The target was a bacterial 3-dehydroquinate dehydratase.

Target sequence: MTSTTTVLILNGPNLNMLGTREPEIYGTTSLGDIEAACRKHAAGLGMDIDFRQSNSESELIGWVQAAGDGIRGLIINAGAYTHTSIALLDALRTISQPIIEVHLSNIFRREAFRRHSFVAEAATGVICGLGAAGYLLALDAIDSEAKAREAT

Starting binder: MKKLELIVVVPDPDGNLKRIEINEDDEVSVYDPEGDEPIDDVSDSQLDFAERLWRSLLKLEREAR

Computed backbone of the complex, before any changes:
């Protein structure tokens, strides 16, 4: 084994309120439900997850910095910081492992200010509009990208 | 009622982002990330990423039934 099997999954501000707010946009699935589904799915792929949430920009940045290249990949739903945080983008650019950005809703059909993502400038790809399934697809993308990189 | 659709944003080799949408008829549409009108400019690597994830989504949906 030449690489870690842990995928770091970071969730930004307000995602701790999933399942109680704006169910017409986000549904009734809680962040805990998403974590459980991610852990089950990742186990089937031979991967562990480290699943975190913070409302603090500085804490998210610190977690990205601490992870470095010691992870198999990074999945991030940065919440509002997606659209505002150059600082988070700069931290993400230090990661050479695959980064997948996820959004529960279709950000291209919401307010105009949500259409732009700073995170996307560091991401391997962005998945949106699939609710919780987006995280599972992100795990598949990490698995595929990491295996492809090992084969080269 | 619930139509399955993949929506992803993927950089080309030069770093230019495209939004790729795939629907249940296997129709692929490409957009500038914030655009509303389809465009033709897409790289092979962008399509490969989107199509791999599309197959994954179809598999997840099949297994959930």
């Amino acid at each position: 084994m030449t690489s870690t099997t842990t995928v770091l999954i970071l969730n930004g501000p307000n995602l701790n309120m999933l399942g109680t707010r704006e169910p017409e946009i986000y549904g009734t699935t809680s962040l805990g439900d998403i974590e459980a589904a991610c852990r089950k799915h990742a186990a089937g792929l031979g991967m562990d997850i480290d699943f975190r949430q913070s409302n603090s920009e500085s804490e998210l940045i610190g977690w990205v910095q601490a992870a470095g290249d010691g992870i198999r990949g990074l999945i991030i739903n940065a919440g509002a910081y997606t659209h505002t945080s150059i600082a988070l983008l700069d931290a993400l650019r230090t990661i050479s492992q695959p980064i997948i950005e996820v959004h529960l809703s279709n950000i291209f059909r919401r307010e105009a200010f949500r259409r732009h993502s700073f995170v996307a400038e560091a991401a391997t790809g962005v998945i949106c509009g699939l609710g919780a399934a987006g995280y599972l697809l992100a795990l598949d993308a990490i698995d595929s990208e990491a295996k492809a990189r090992e084969a080269t | 009622m619930k139509k399955l659709e993949l929506i992803v944003v993927v950089p080309d080799p030069d770093g230019n982002l495209k939004r790729i949408e795939i629907n249940e008829d296997d129709e692929v549409s490409v957009y500038d990330p914030e655009g509303d009108e389809p465009i033709d400019d897409v790289s092979d690597s962008q399509l490969d990423f989107a199509e791999r994830l599309w197959r994954s989504l179809l598999k997840l949906e099949r297994e959930a039934r």

Every structure and outcome here was predicted by computer, not measured.

## Mutant 1

The first mutant combined D36->S, F49->H and L53->E. Binder D36 had formed a salt bridge with target R115, while F49 rested on target I100 and G125, and L53 on I127, L137 and A141.

The set was predicted to be severely damaging and was dropped. No reliable pose emerged, perhaps because it removed a salt bridge and brought charge onto a nonpolar surface.

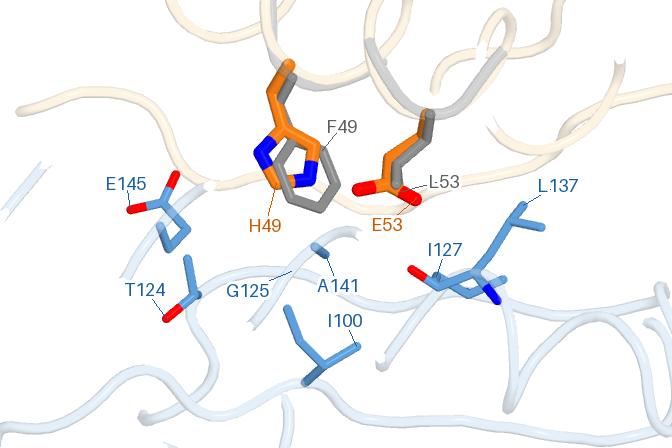
L53->E and F49->H overlaid on the earlier pose near target I100, I127 and L137, with old side chains gray, new ones orange and target residues blue. In every panel, a dashed line is a polar contact in that particular model; only those that persist from model to model count as bonds in the text.

## Mutant 2

Next came R19->L, E34->D and L60->Q. On the target, R19 had touched F108, E34 had engaged R115 and H116, and L60 had met L136 and L137.

The modelled interface deteriorated, so the starting binder remained the working design. The mutant's placement was uncertain, but polar glutamine may be a poor partner for leucines.

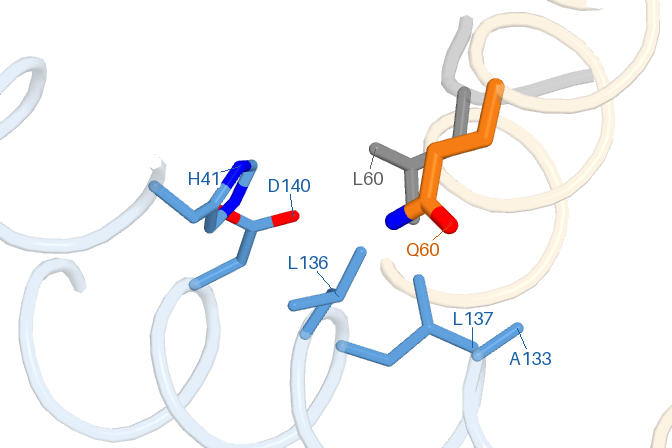
L60->Q beside target A133, L136 and L137.

## Mutant 3

I7->Q and L60->R accompanied D40->V, at a position without lasting target contact. Binder I7 had nestled against target N106, F108 and C128, and L60 against L136 and L137.

The combination was computed to be highly unfavorable and was discarded. No dependable pose remained, possibly because both nonpolar contact residues had turned polar.

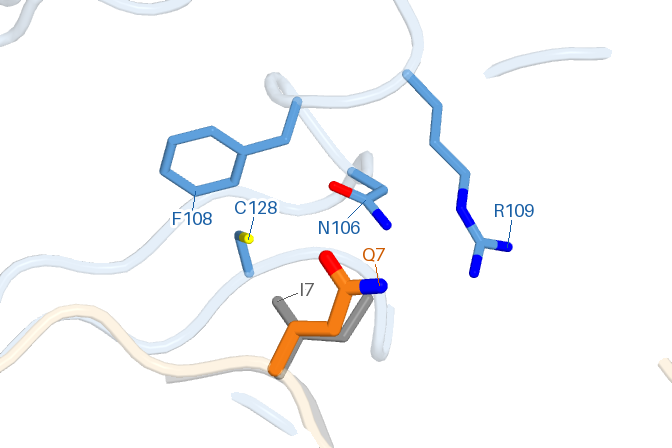
I7->Q among target N106, F108 and C128.

## Mutant 4

This mutant carried E5->K, L17->H and L53->Y. Binder E5 had grazed target R109 and L130, L17 had brushed A120, and L53 had covered I127, L137 and A141.

The modelled interface deteriorated sharply, and nothing was kept. New contacts could not be assigned, though tyrosine may have been too bulky beneath the binder's helix.

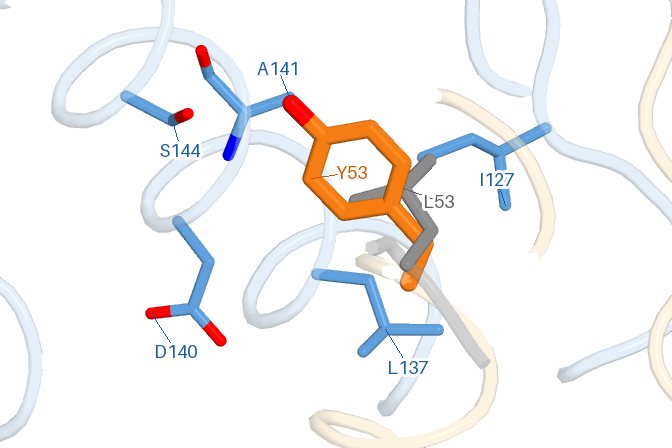
L53->Y facing target I127, L137 and A141.

## Mutant 5

L53->Y returned with I7->L and F49->A. The original binder residues had contacted target patches around I127, F108 and I100, respectively.

These mutations were predicted to be very damaging and were rejected. The binder found no convincing position. Alanine probably gave up the packing that the phenylalanine ring had supplied, on top of any crowding from tyrosine.

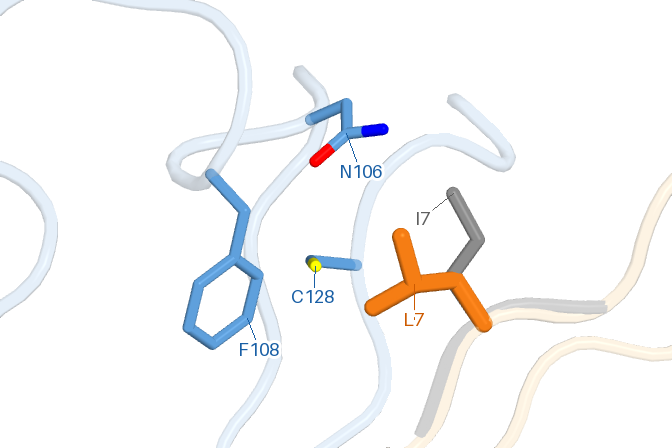
I7->L next to target N106, F108 and C128.

## Mutant 6

L17->Y and R19->P altered the binder's second strand, and L57->I its helix. L17 had skimmed target A120, R19 had leaned on F108, and L57 on L130 and L137.

Computed to be strongly unfavorable, the mutant was set aside, its pose unresolved. Proline lacks a backbone hydrogen-bond donor and may have disrupted the strand.

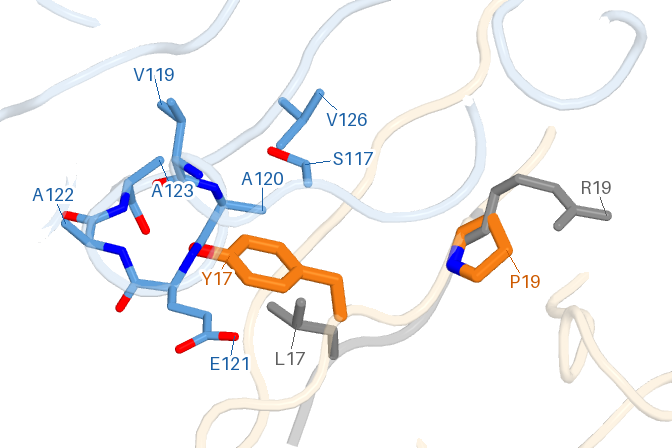
L17->Y and R19->P overlaid on the earlier pose near target A120 and V126.

## Mutant 7

I7->F, V9->F and R19->Y introduced aromatic rings at binder positions that had all touched target F108. I7 and V9 had also made backbone hydrogen bonds to target C128 and V126, respectively.

The change was predicted to be damaging and was not adopted. There was no trustworthy pose to inspect, but the rings might have kept the binder and target strands from pairing.

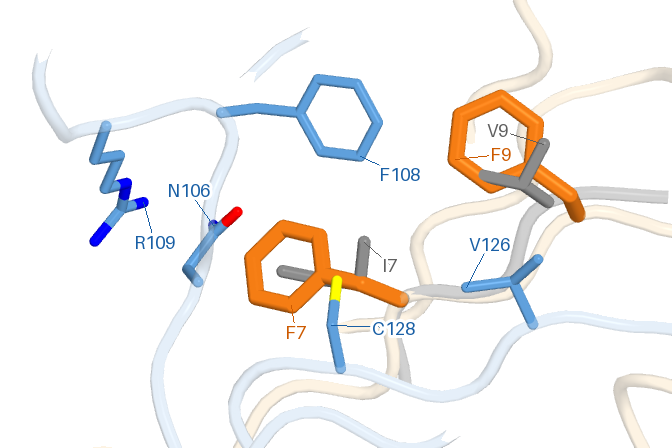
I7->F and V9->F around target F108, V126 and C128.

## Mutant 8

Here the mutations were P11->S, R19->M and E34->T. Binder P11 had lightly touched target A123 and T124, R19 had met F108, and E34 had lain against R115 and H116.

The modelled interface deteriorated greatly, leaving the working design unchanged. The pose was unclear. Short, branched threonine perhaps could not reproduce glutamate's fit.

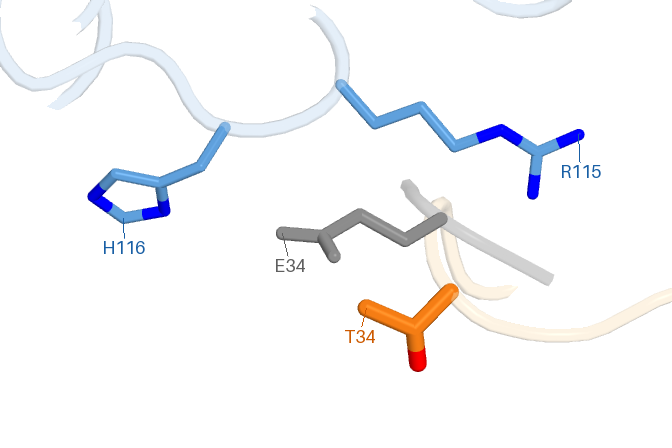
E34->T overlaid on the earlier pose by target R115 and H116.

## Mutant 9

P11->S and R19->L were now joined by L57->V. Binder P11 had bordered target A123 and T124, R19 had contacted F108, and L57 had reached L130 and L137.

The trio was computed to be very unfavorable and was abandoned. No clear binding mode appeared. Valine's shorter reach may have mattered, as may losing the rigid proline or the arginine.

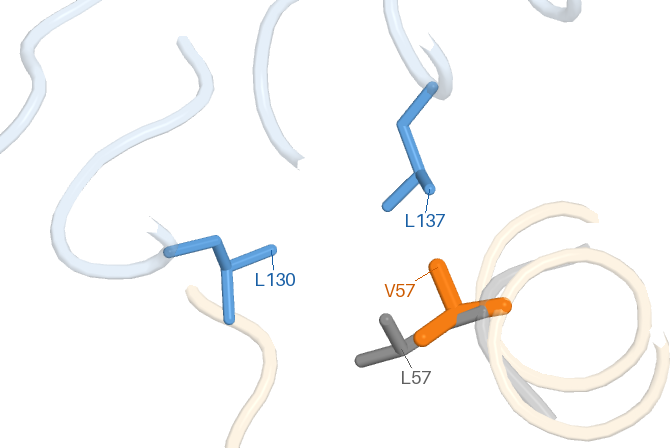
L57->V overlaid on the earlier pose near target L130 and L137.

## Mutant 10

This mutant brought together P11->E, E34->Q and S56->Y. Binder P11 had sat loosely by target A123 and T124, E34 against R115 and H116, and S56 against D140.

It was predicted to be highly damaging and went no further. Its placement was unreliable. Tyrosine could have crowded the helix, while glutamine removed a negative charge beside target R115.

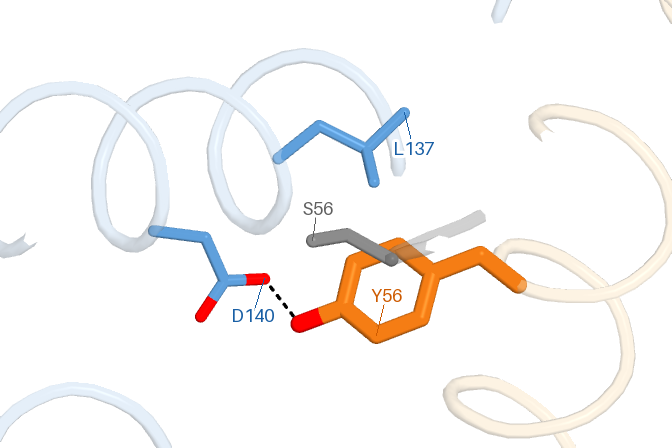
S56->Y opposite target L137 and D140.

## Mutant 11

F49->Y, L57->M and L60->M all fell along the binder's helix. F49 had covered target I100 and G125, while the leucines together spanned L130, L136 and L137.

The modelled interface deteriorated badly, and the mutations were dropped. Without a settled pose, there were no contacts to explain why such conservative changes cost so much.

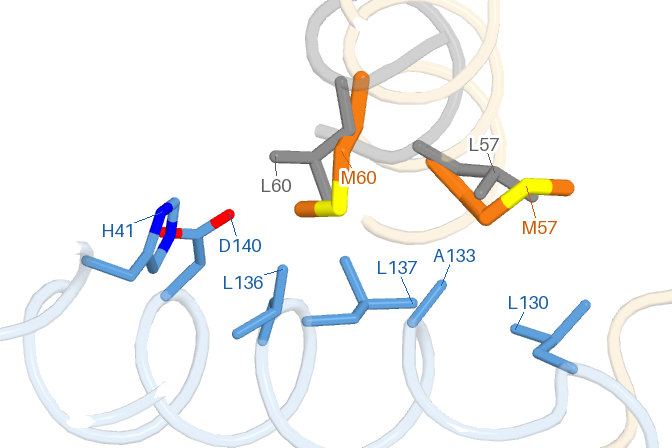
L60->M and L57->M alongside target L130, L136 and L137.

## Mutant 12

The next set was V9->I, D36->E and F49->L. Binder V9 had touched target F108 and V126, D36 had paired with R115, and F49 had met I100 and G125.

It was computed to be unfavorable, and the working design stood. The new contacts were uncertain. Each mutation preserved charge or nonpolar character, suggesting that shape mattered too.

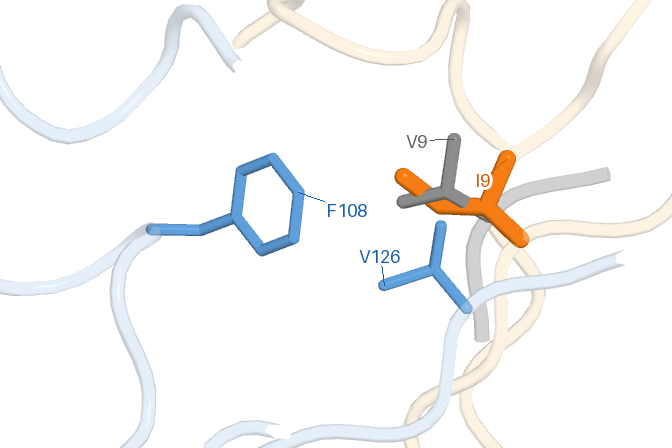
V9->I beside target F108 and V126.

## Mutant 13

F49->Y and L60->R reappeared with R52->I. Binder F49 had rested on target I100 and G125, L60 on L136 and L137, and R52 had hydrogen-bonded to S144.

Predicted to be severely damaging, this mutant was discarded. It had no well-defined pose. Isoleucine cannot make arginine's side-chain hydrogen bond, and a charge at position 60 may have suited the target leucines poorly.

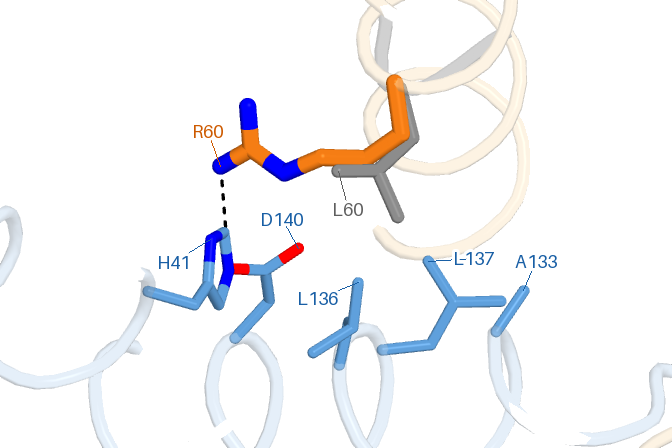
L60->R near target L136, L137 and D140.

## Mutant 14

E24->A and S29->T came with F49->W. Of the original binder residues, only F49 had steadily touched the target, at I100 and G125.

The modelled interface improved greatly, and this became the working design. W49 retained those contacts and added a hydrogen bond to target E145, while the backbone of binder G35 gained one to target R115. A24 and T29 made no lasting contact. Tryptophan, with its broad nonpolar ring and NH donor, was the likeliest contributor, although it was not tested alone.

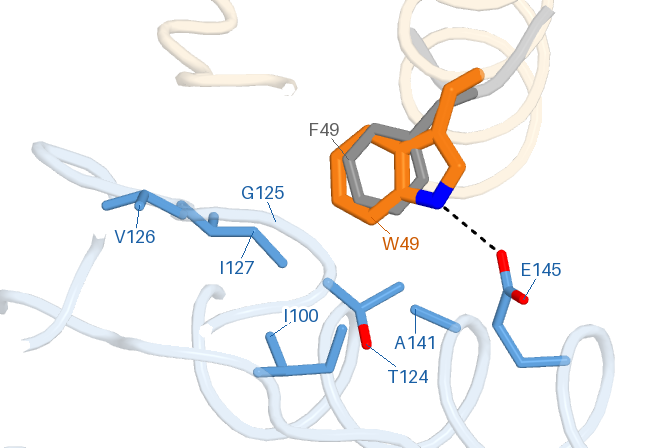
F49->W among target I100, G125, I127 and E145.

## Mutant 15

K3->G, S56->R and E61->D followed. In the working design, S56 had only grazed target L137 and D140, and K3 and E61 had no regular target partners.

The set was computed to be favorable, and all three mutations were carried forward. R56 still only brushed the same residues, and G3 and D61 gained no steady partners. Arginine might be attracted to target D140, but the contacts did not explain the gain.

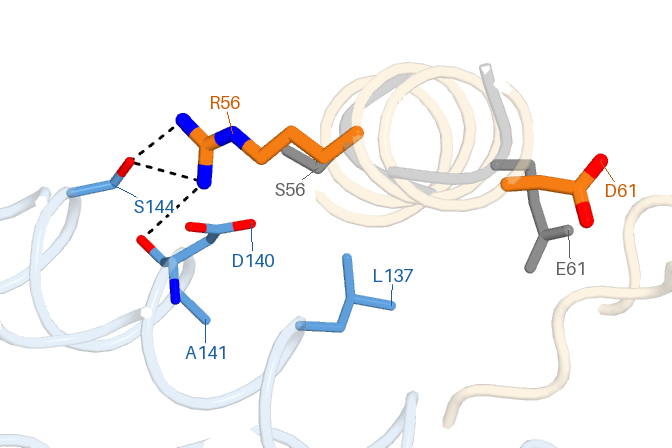
S56->R and E61->D with target L137 and D140.

## Mutant 16

S45->A accompanied two reversions, W49->F and R56->S. Binder S45 had lacked steady contact, W49 had engaged target I100, G125 and E145, and R56 had skimmed L137 and D140.

The modelled interface deteriorated steeply, so the working design was retained. F49 rested on target A141 instead, without the E145 hydrogen bond. Binder L53 lost target L137, although binder E5 gained a salt bridge to R109. Losing tryptophan was the most plausible cause, since serine at 56 had accompanied the improvement in mutant 14.

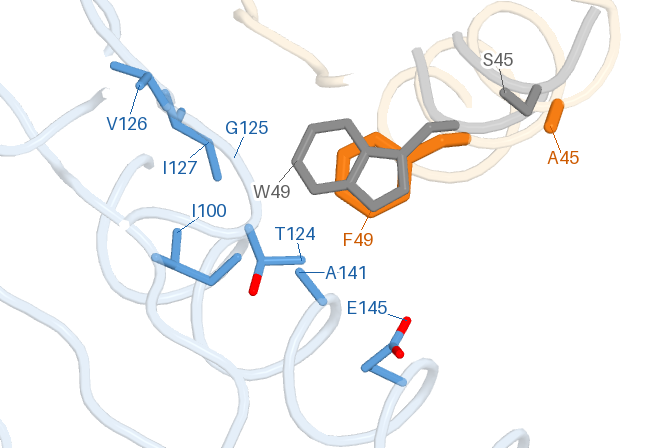
W49->F and S45->A with target I100, G125, A141 and E145.

## Mutant 17

This time R56->S joined L17->K and L53->A. Binder L17 had lain on target A120, L53 on I127, L137 and A141, and R56 had brushed L137 and D140.

The result was computed to be strongly unfavorable and was not kept. No credible pose emerged. Alanine may have left a hollow under the helix, while lysine put charge at a nonpolar contact.

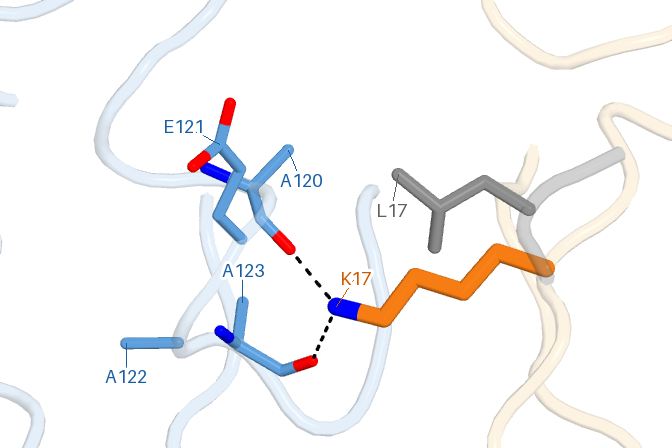
L17->K near target A120 and E121.

## Mutant 18

I7->W, V8->D and R19->W changed the binder's strands. I7 had contacted target N106, F108 and C128, V8 had covered V126 and I127, and R19 had touched F108 near the likewise positive R115.

The mutant was predicted to be very damaging and was rejected. Its position could not be established. Burying aspartate against nonpolar residues would probably be costly, and the tryptophans may have obstructed strand pairing.

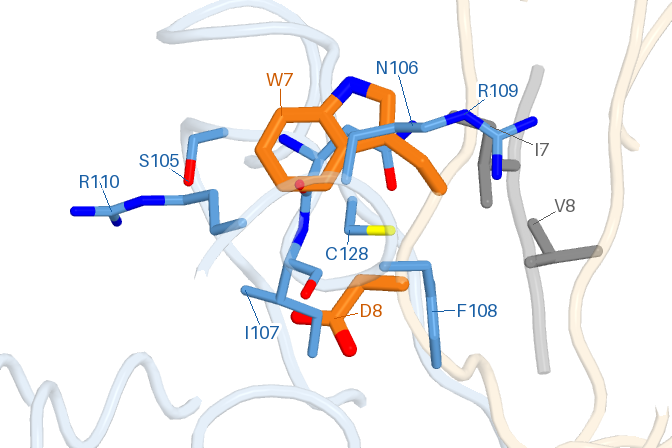
I7->W and V8->D overlaid on the earlier pose near target N106, F108 and C128.

## Mutant 19

M1->S, L53->V and R56->S were tried together. Binder M1 had no consistent partner, L53 had met target I127, L137 and A141, and R56 had grazed L137 and D140.

The combination was predicted to be advantageous and was adopted. V53 kept target I127 and L137 but lost A141, and S56 settled against D140. Binder L60 exchanged target L137 for A133. Smaller side chains may have let the helix seat more comfortably, though no single mutation could be credited.

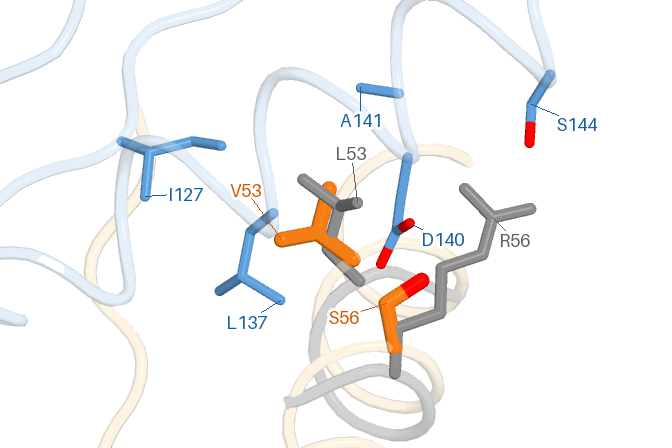
L53->V and R56->S facing target I127, L137 and D140.

## The resulting design

Mutant 19 was the best overall, with a confidently modelled interface greatly improved over the start. It carried M1->S, K3->G, E24->A, S29->T, F49->W, L53->V and E61->D.

Final binder: SKGLELIVVVPDPDGNLKRIEINADDEVTVYDPEGDEPIDDVSDSQLDWAERVWRSLLKLDREAR

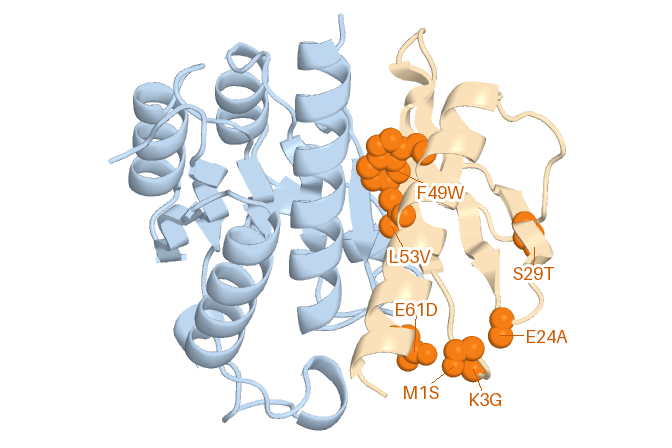
The whole final complex, with the target pale blue, the binder pale orange and side chains that differ from the start as orange spheres.

The predictions favored a binder strand with compact nonpolar residues, I7, V8 and V9, pairing with the backbone of target V126 and C128 and covering F108 and I127. Around it, binder P11, L17 and R19 rested on target T124, A120 and F108, while the acidic loop residues E34 and D36 engaged the target around R115 and H116.

Along the binder's helix, they favored tryptophan at 49, packing against target I100, G125 and I127 and hydrogen-bonding to E145. They also favored a modest aliphatic residue such as valine at 53, and leucines at 57 and 60 for the target's L130, A133, L136 and L137. Position 56 accommodated serine or arginine.

Because mutations always came in groups, what to avoid is an inference. The predictions went against designs with polar or charged replacements at nonpolar contacts, large rings in the pairing strand, proline at 19, an altered E34 or D36, or tyrosine or alanine at 53.